# A minibinder for a ketosteroid isomerase-related protein

A surface that mixes hydrocarbon with charge poses a double problem for a binder. Nonpolar groups must be covered, while any polar group stripped of water needs a new partner. Such a site, formed by helices and a neighbouring strand, was the subject here, on a ketosteroid isomerase-related protein from Blastochloris viridis.

Target sequence: MDRSDVTQIILEAYDSRWRGDLEAALACFHPEVRISSLGDPEVVPFAGRYNGLDGLKVYLDRLGAWAQPVGPTLQDLIVDGTRAVVRWTMPVRSGRATEPAKLQFIDVVSLDHDLIVAVDQFLDTAAAARLFQDGGEGGGTRAVA

Starting binder, 70 residues: MENAKYIALVKDRVDPKMVYLALTDKDFNIVYYYGRVKIKDTLEEAKELKKKFPNAEPYLKDFEEILKLA

Backbone model:
């Protein structure tokens, strides 16, 4: 698998989830995928570990509950063999009216052949905690983050 | 985006009428993702991206291959 193959898979996985095509997004992931999002889930509601495609669905649902329907963007994709670093930004629904809030993520992604098998996600958890403490909305999802 | 060198296209594996449009550095790492666009709109959308990033050049191999599919 060369750099262009990895790039193709990453763009498909992230863009499909951002456009709300869950079936296309899930097709990019290994059945035994592991997602680790750094943080305390008592403070950052999507933080923690998620296993398998069912775990991925839970993760995407939790993160999507806070996402604006439009606006996630990718600012950097670095590929080294079967690993990639994805820097991306998600506009967040906020109870505050003064300014749009955004969270920036760094995802370290590992592939097994053409499937994502691991994602280790990092973010500014202090910023996330402030946003989610101030009036976040849970439950319904409008878009997948 | 001082390291943007190419306007690049990446094929969609599932829908042959769609492509991903992005800027890359000289080593083809993406440094800005524009979006998923229809093949028929690729030239127009690339021109808009070029206006924002005038130092980036279309990667001609990508554009030649995509135009064959159109």
């Amino acid at each position: 698998m060369d750099r262009s193959d990895v790039t193709q898979i990453i763009l498909e996985a992230y863009d499909s989830r951002w456009r709300g095509d869950l079936e296309a997004a899930l097709a990019c992931f290994h059945p035994e995928v592991r997602i680790s999002s750094l943080g305390d889930p008592e403070v950052v509601p999507f933080a923690g570990r998620y296993n398998g495609l069912d775990g991925l669905k839970v993760y995407l649902d939790r993160l999507g509950a806070w996402a604006q329907p439009v606006g996630p963007t990718l600012q950097d994709l670095i590929v080294d063999g079967t690993r990639a670093v994805v820097r991306w930004t998600m506009p967040v629904r906020s109870g505050r009216a003064t300014e749009p809030a955004k969270l920036q993520f760094i995802d370290v992604v590992s592939l097994d052949h053409d499937l994502i098998v691991a994602v280790d996600q990092f973010l500014d958890t202090a910023a996330a905690a402030r946003l989610f403490q101030d009036g976040g909305e849970g439950g319904g999802t409008r878009a997948v983050a | 985006m001082e390291n943007a060198k190419y306007i690049a296209l990446v094929k969609d594996r599932v829908d042959p009428k769609m492509v991903y449009l992005a800027l890359t550095d000289k080593d083809f790492n993406i440094v800005y993702y524009y979006g998923r666009v229809k093949i028929k709109d690729t030239l127009e959308e690339a021109k808009e991206l070029k206006k924002k990033f005038p130092n980036a050049e279309p990667y001609l191999k990508d554009f030649e291959e995509i135009l064959k599919l159109a």

All structures and changes in binding were computed, not measured. Each trial made one or more swaps in the template, the best design up to that point, and was judged against it.

## Trial 1. Positions 30, 31 and 36

Changing isoleucine 30 to asparagine, valine 31 to threonine and arginine 36 to aspartate gave a far poorer predicted binder, with no reliable pose. Ile30 had lain against the target's Thr7, Leu11 and Leu77, pairing with the last through backbone hydrogen bonding, while Val31 had only grazed the target. An amide among leucines, or a carboxylate near the target's Asp15, could each have been costly.

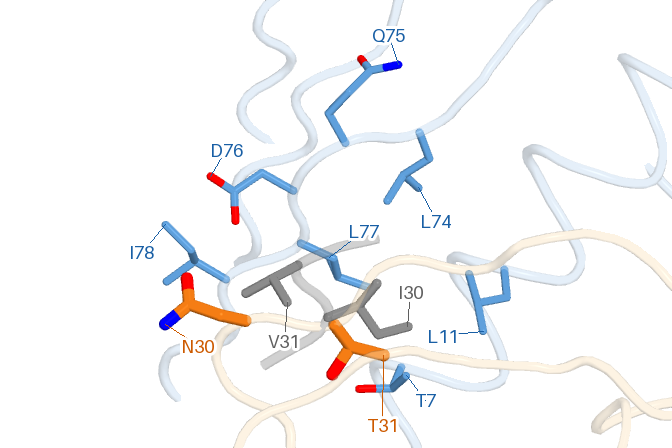
Isoleucine 30 to asparagine and valine 31 to threonine, overlaid on the template's pose near target Thr7, Leu11 and Leu77, with old side chains gray, new ones orange and target residues blue. In every panel, a dashed line is a polar contact in that particular model; the description keeps to bonds found in a majority of the models.

## Trial 2. Positions 11, 13 and 28

With lysine 11 to arginine, arginine 13 to tyrosine and phenylalanine 28 to methionine, the design was a poorer predicted binder. Arg13 had formed salt bridges with the target's Glu12 and Asp114, whereas neutral Tyr13 merely rested against Gln8. Position 11 lost its backbone hydrogen bond to that glutamine, and position 28 stayed peripheral. Losing the charge pairs was a plausible cause, though untested alone.

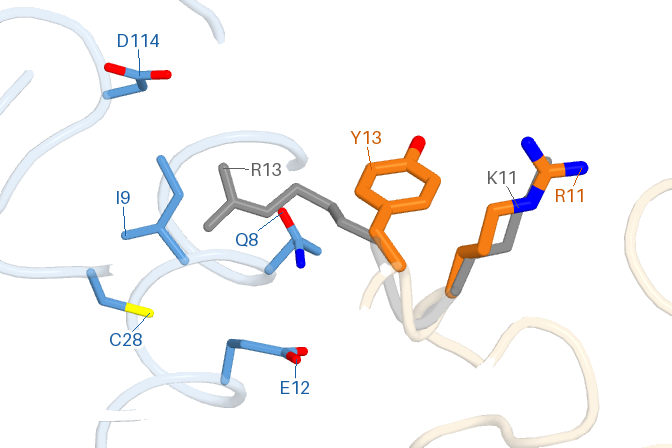
Arginine 13 to tyrosine and lysine 11 to arginine, with target Gln8, Glu12 and Asp114.

## Trial 3. Positions 11, 20 and 32

Swapping lysine 11 to asparagine, tyrosine 20 to arginine and tyrosine 32 to phenylalanine produced a much poorer predicted binder that could not be placed with confidence. Tyr32 had been marginal, but Tyr20 had covered the target's Leu11, Glu12 and Asp15. Arginine might have complemented the acids, yet perhaps made a worse cover for the leucine.

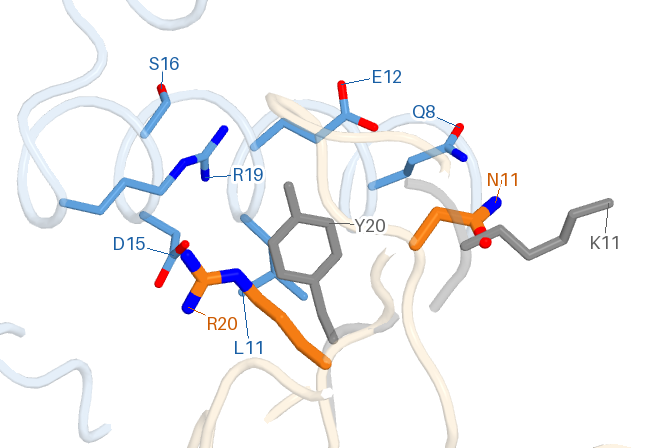
Lysine 11 to asparagine and tyrosine 20 to arginine, overlaid on the template's pose near target Gln8, Leu11, Glu12 and Asp15.

## Trial 4. Positions 11, 33 and 70

Lysine 11 to proline, tyrosine 33 to phenylalanine and alanine 70 to leucine together made a poorer predicted binder. Phe33 still lay on the target's Leu11, Asp15 and Leu74 but, lacking a hydroxyl, could not hydrogen-bond to Asp15. Its contact with Trp18 and backbone pairing with Leu74 also disappeared. Pro11 kept the backbone bond to the target's Gln8 and position 70 made no lasting contact, so suspicion fell on position 33, without proof.

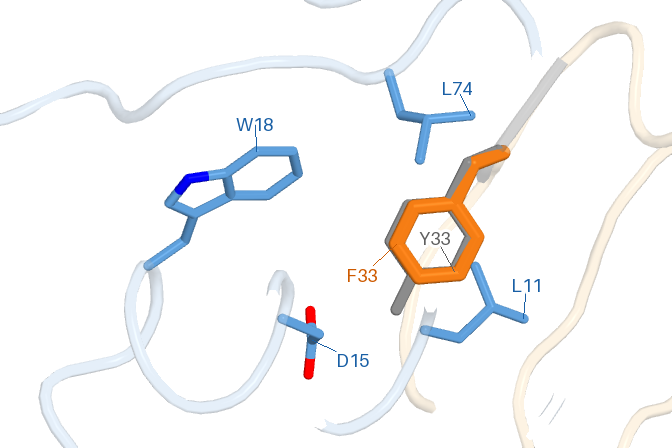
Tyrosine 33 to phenylalanine, with target Leu11, Asp15, Trp18 and Leu74.

## Trial 5. Position 36

The single swap of arginine 36 to leucine yielded a far poorer predicted binder. Arg36 had packed against the target's Asp15 and Arg19, both of which Leu36 scarcely reached. Removing a positive charge from beside Arg19 might have seemed helpful, but the long, polar-tipped side chain apparently contributed more than any repulsion cost.

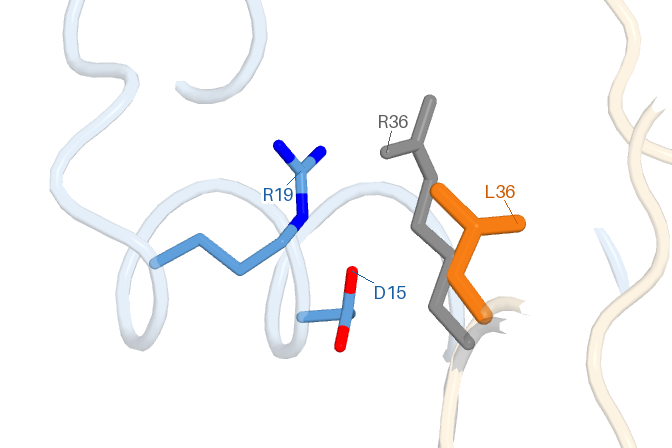
Arginine 36 to leucine, with target Asp15 and Arg19.

## Trial 6. Position 14

Changing valine 14 to serine gave a better predicted binder. Val14, in a loop, had made no persistent contact, and Ser14 only brushed the target's Arg19, while the binder's Ile30 lost its contact with Thr7. These contacts did not explain the gain, although a small polar residue may have suited the loop. The variant became the template.

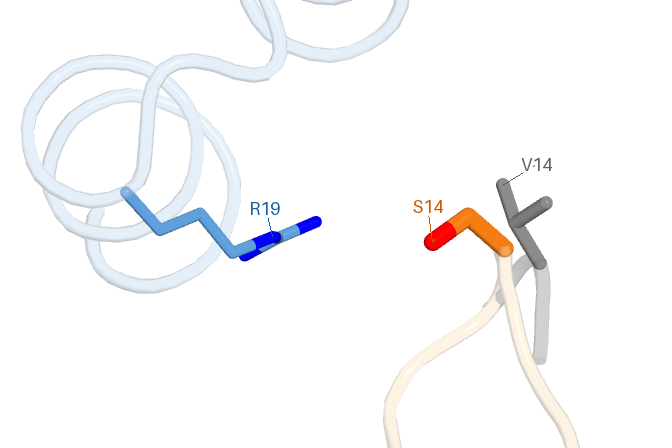
Valine 14 to serine, with target Arg19.

## Trial 7. Positions 11, 20 and 29

A far poorer predicted binder, lacking a dependable pose, resulted from lysine 11 to glutamine, tyrosine 20 to isoleucine and asparagine 29 to tyrosine. Asn29 had hydrogen-bonded to the target's Arg3 and the backbone of Val79 while resting on Ile78. A bulky ring would be unlikely to reproduce the geometry of that compact amide, though the ring at position 20 was lost at the same time.

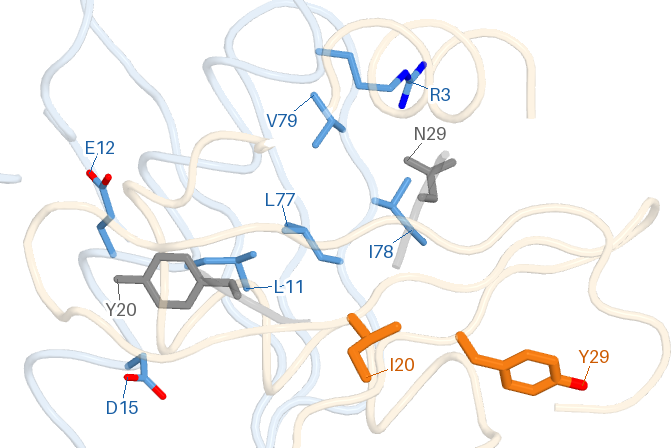
Tyrosine 20 to isoleucine and asparagine 29 to tyrosine, overlaid on the template's pose near target Arg3, Leu11, Ile78 and Val79.

## Trial 8. Positions 11, 20 and 30

After lysine 11 to histidine, tyrosine 20 to threonine and isoleucine 30 to aspartate, the design was a much poorer predicted binder and its placement was uncertain. Tyr20 and Ile30 had both covered the target's Leu11. Threonine offered less surface, and aspartate would have had to give up water beside the target's Leu11 and Leu77, probably an expensive exchange.

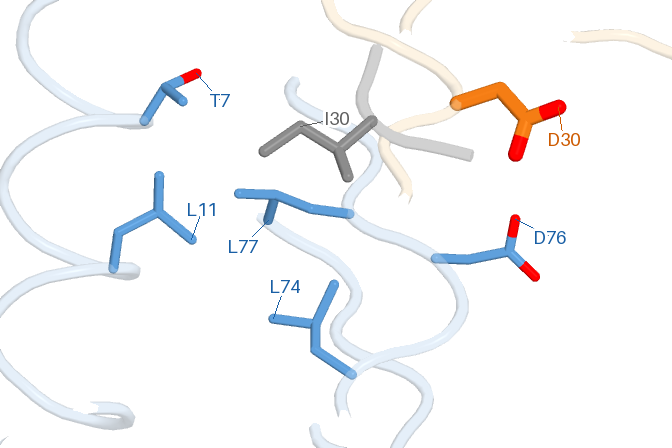
Isoleucine 30 to aspartate, overlaid on the template's pose near target Thr7, Leu11 and Leu77.

## Trial 9. Positions 12, 20 and 36

Aspartate 12 to asparagine, tyrosine 20 to phenylalanine and arginine 36 to lysine made a far poorer predicted binder. Locally these conservative swaps looked benign: Asn12 removed a like charge near the target's Glu12, Phe20 kept its packing, and Lys36 formed a salt bridge with Asp15. However, Lys36 no longer packed on the target's Arg19, the binder's Arg13 lost its salt bridge and packing with Glu12, and Lys11 lost its bond to Gln8. Those losses may have outweighed the gains.

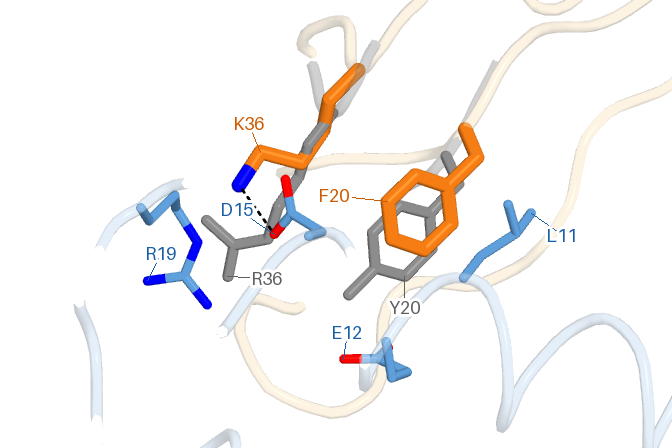
Tyrosine 20 to phenylalanine and arginine 36 to lysine, with target Leu11, Glu12, Asp15 and Arg19.

## Trial 10. Positions 12, 33 and 36

Swapping aspartate 12 to tyrosine, tyrosine 33 to asparagine and arginine 36 to isoleucine left a much poorer predicted binder with no trustworthy pose. Asparagine was probably too small to span the target's Leu11, Asp15, Trp18 and Leu74 as Tyr33 had. Isoleucine at 36 also resembled the leucine that had been costly alone.

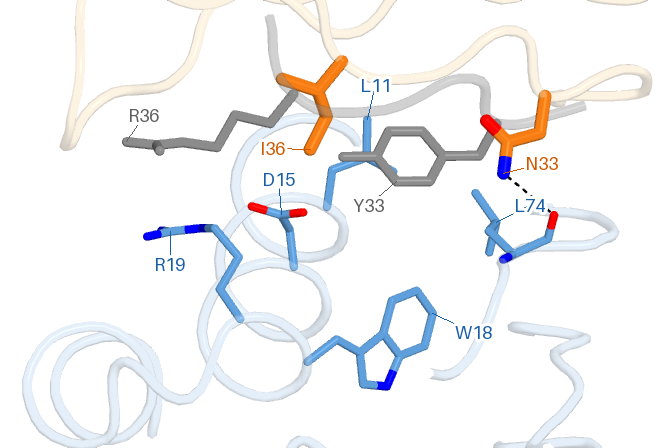
Tyrosine 33 to asparagine and arginine 36 to isoleucine, with target Leu11, Asp15, Trp18, Arg19 and Leu74.

## Trial 11. Position 31

With valine 31 to arginine, the design was about as good a predicted binder as the template, which was retained. Val31 had grazed the target's Gln75 and Asp76, and Arg31 formed a salt bridge with Asp76. At the rim of an interface, such a pair may only repay the cost of displacing water and immobilizing a flexible side chain.

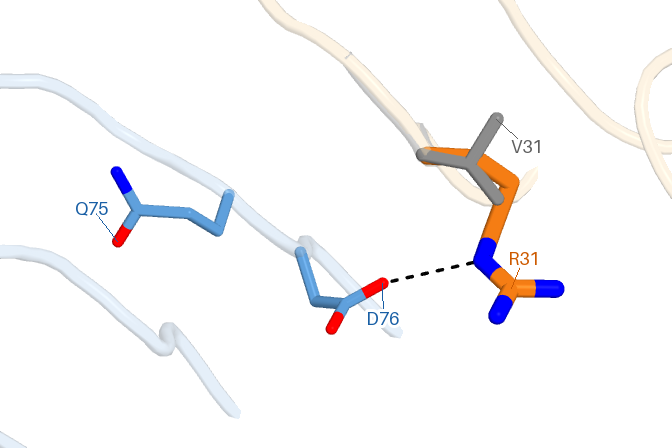
Valine 31 to arginine, with target Gln75 and Asp76.

## Trial 12. Positions 12, 20 and 33

The combination of aspartate 12 to glutamate, tyrosine 20 to histidine and tyrosine 33 to lysine was a far poorer predicted binder, without a credible pose. Both tyrosines had lain across the target's Leu11 and Asp15. A smaller polar ring and a flexible cation presumably replaced them badly, while binder position 12 remained negative beside the target's Glu12.

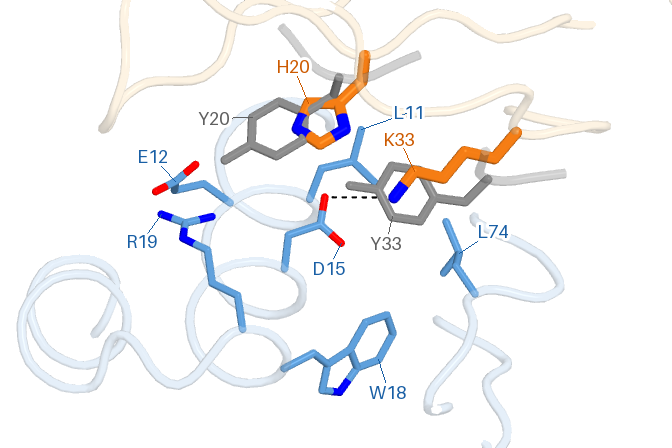
Tyrosine 33 to lysine and tyrosine 20 to histidine, with target Leu11, Glu12, Asp15 and Trp18.

## Trial 13. Positions 13, 27 and 29

Changing arginine 13 to lysine, aspartate 27 to isoleucine and asparagine 29 to aspartate gave a much poorer predicted binder whose position could not be established. Lysine kept the charge but lacked the broad guanidinium that had engaged the target's Glu12 and Asp114. Asp27 had made a backbone hydrogen bond with the target's Arg3, and aspartate at 29 lacked the amide donor that may have served Val79. Any of these changes could have mattered.

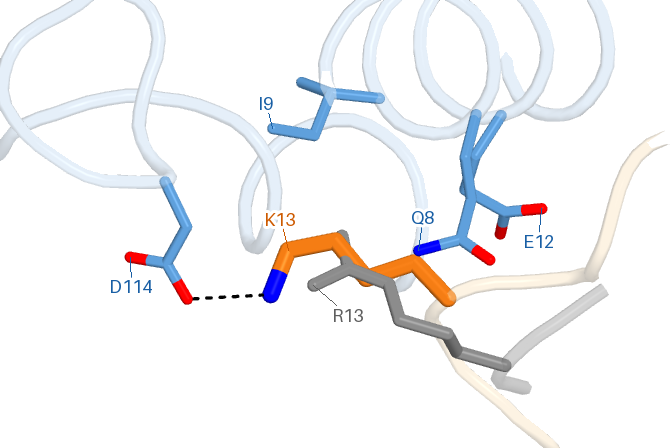
Arginine 13 to lysine, with target Gln8, Glu12 and Asp114.

## Trial 14. Position 10

Valine 10 to isoleucine gave neither a better nor a poorer predicted binder, and was not carried forward. Both side chains rested against the target's Gln8 and Leu11, so the extra carbon apparently reached nothing new.

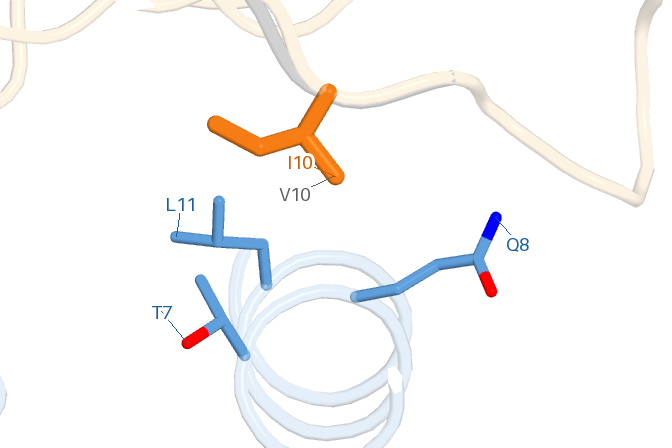
Valine 10 to isoleucine, with target Thr7, Gln8 and Leu11.

## Trial 15. Positions 10, 28 and 30

With valine 10 to phenylalanine, phenylalanine 28 to glycine and isoleucine 30 to valine, the design was a better predicted binder. Phe10 added the target's Thr7 to its contacts with Gln8 and Leu11. Val30 gave up Leu11 but kept its packing and backbone pairing with Leu77, and Gly28 stayed peripheral. The binder's Lys11 and Arg13 each lost a contact with Gln8. Smaller neighbours may have made room for the new ring, but no swap could be credited alone. All three entered the template.

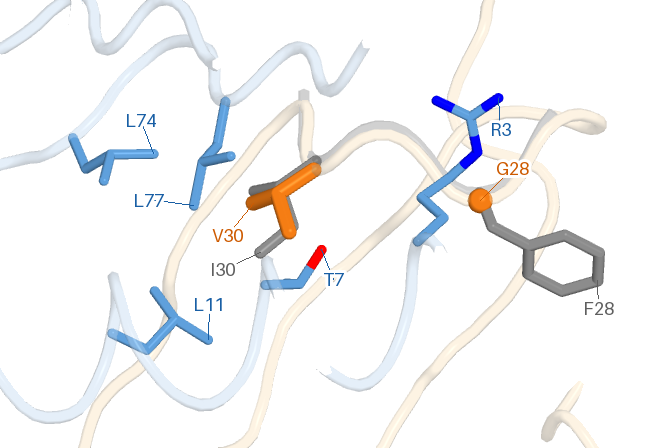
Isoleucine 30 to valine and phenylalanine 28 to glycine, with target Arg3, Thr7, Leu11 and Leu77.

## Trial 16. Position 20

Swapping tyrosine 20 to alanine produced a poorer predicted binder. Ala20 hardly reached the target's Leu11 and no longer touched Glu12 or Asp15. The binder's Arg13 also lost its salt bridge to Glu12, and Val30 its packing on Leu77, despite new backbone bonds from Lys11 and Ser14. The tyrosine thus seemed both to cover the helix and to steady other contacts.

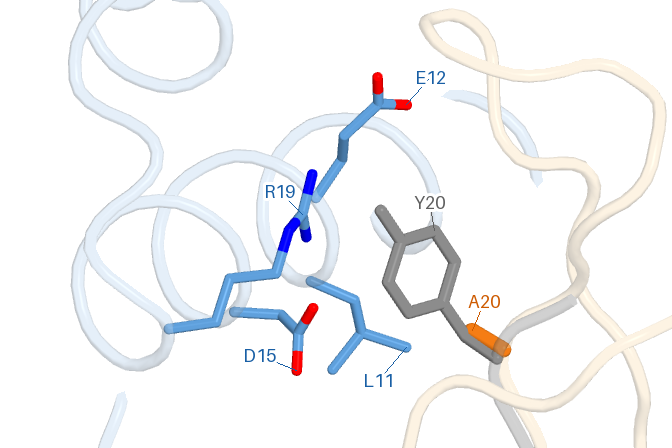
Tyrosine 20 to alanine, with target Leu11, Glu12 and Asp15.

## Trial 17. Position 11

Lysine 11 to glutamine left an essentially equivalent predicted binder, so the template stood. Gln11 restored the backbone hydrogen bond to the target's Gln8, and the binder's Arg13 packed there again, to no evident benefit. This suggested that the same swap had not driven the loss in trial 7.

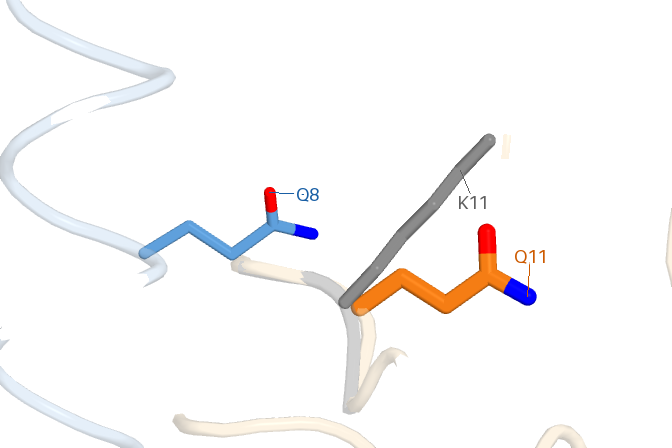
Lysine 11 to glutamine, with target Gln8.

## Trial 18. Positions 14, 28 and 30

A poorer predicted binder followed from serine 14 to threonine, glycine 28 to alanine and valine 30 to leucine. Thr14 gained packing on the target's Ala24 and Ala28 remained marginal, but Leu30 lost the backbone pairing with Leu77. The binder's Asn29 also parted from Ile78 and Val79, and Tyr33 from Trp18. The added bulk may have displaced the binder's strand, and leucine lacks the beta-branching that favors strand geometry.

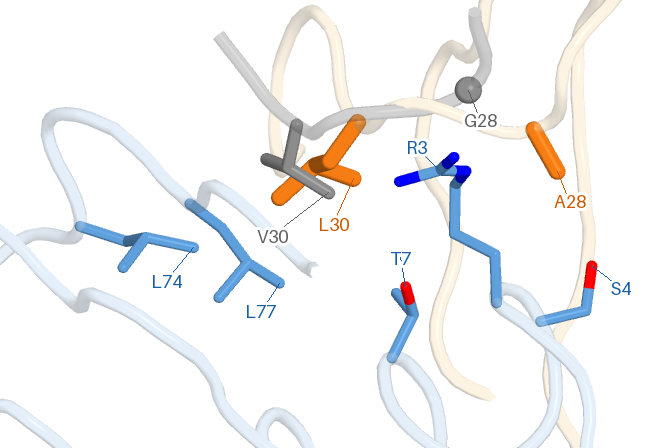
Valine 30 to leucine and glycine 28 to alanine, with target Arg3, Ser4, Thr7 and Leu77.

## What the target asked of a binder

The best design came from trial 15 and carried valine 10 to phenylalanine, valine 14 to serine, phenylalanine 28 to glycine and isoleucine 30 to valine. It was a far better predicted binder than the start, with a confidently modelled interface.

Final binder: MENAKYIALFKDRSDPKMVYLALTDKDGNVVYYYGRVKIKDTLEEAKELKKKFPNAEPYLKDFEEILKLA

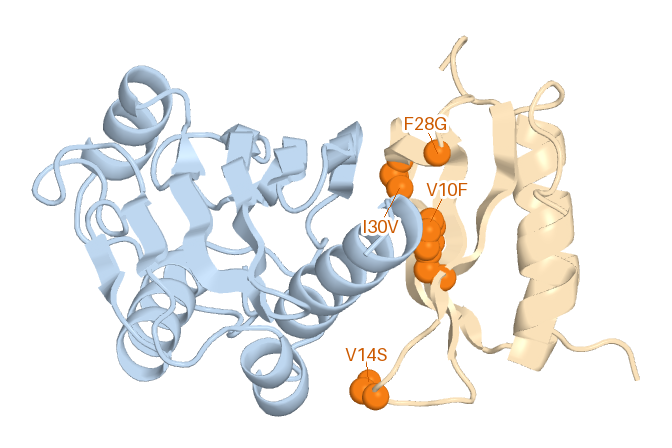
The final complex, with the target pale blue, the binder pale orange and side chains that differ from the start as orange spheres.

The predictions favored an aromatic cover for the target's Leu11, supplied by the binder's Phe10, Tyr20 and Tyr33, with the last also hydrogen-bonding to Asp15. Along the target's strand they favored a compact amide at binder position 29, for Arg3 and Val79, and a beta-branched hydrophobic residue at 30, paired with Leu77. Arginine was preferred at 13, facing the target's Glu12 and Asp114, and at 36, across Asp15 and Arg19. Serine suited position 14, and the best design had glycine at 28. Only the preferences at 14, 20 and 36 were supported by single swaps; the others came from combinations.

The predictions argued against shrinking the tyrosines, putting polar groups at 30, crowding the paired strand or replacing Arg36 merely because a like charge lay nearby. Binder positions 11 and 31 tolerated glutamine and arginine, respectively, but the added polar contacts brought no predicted gain.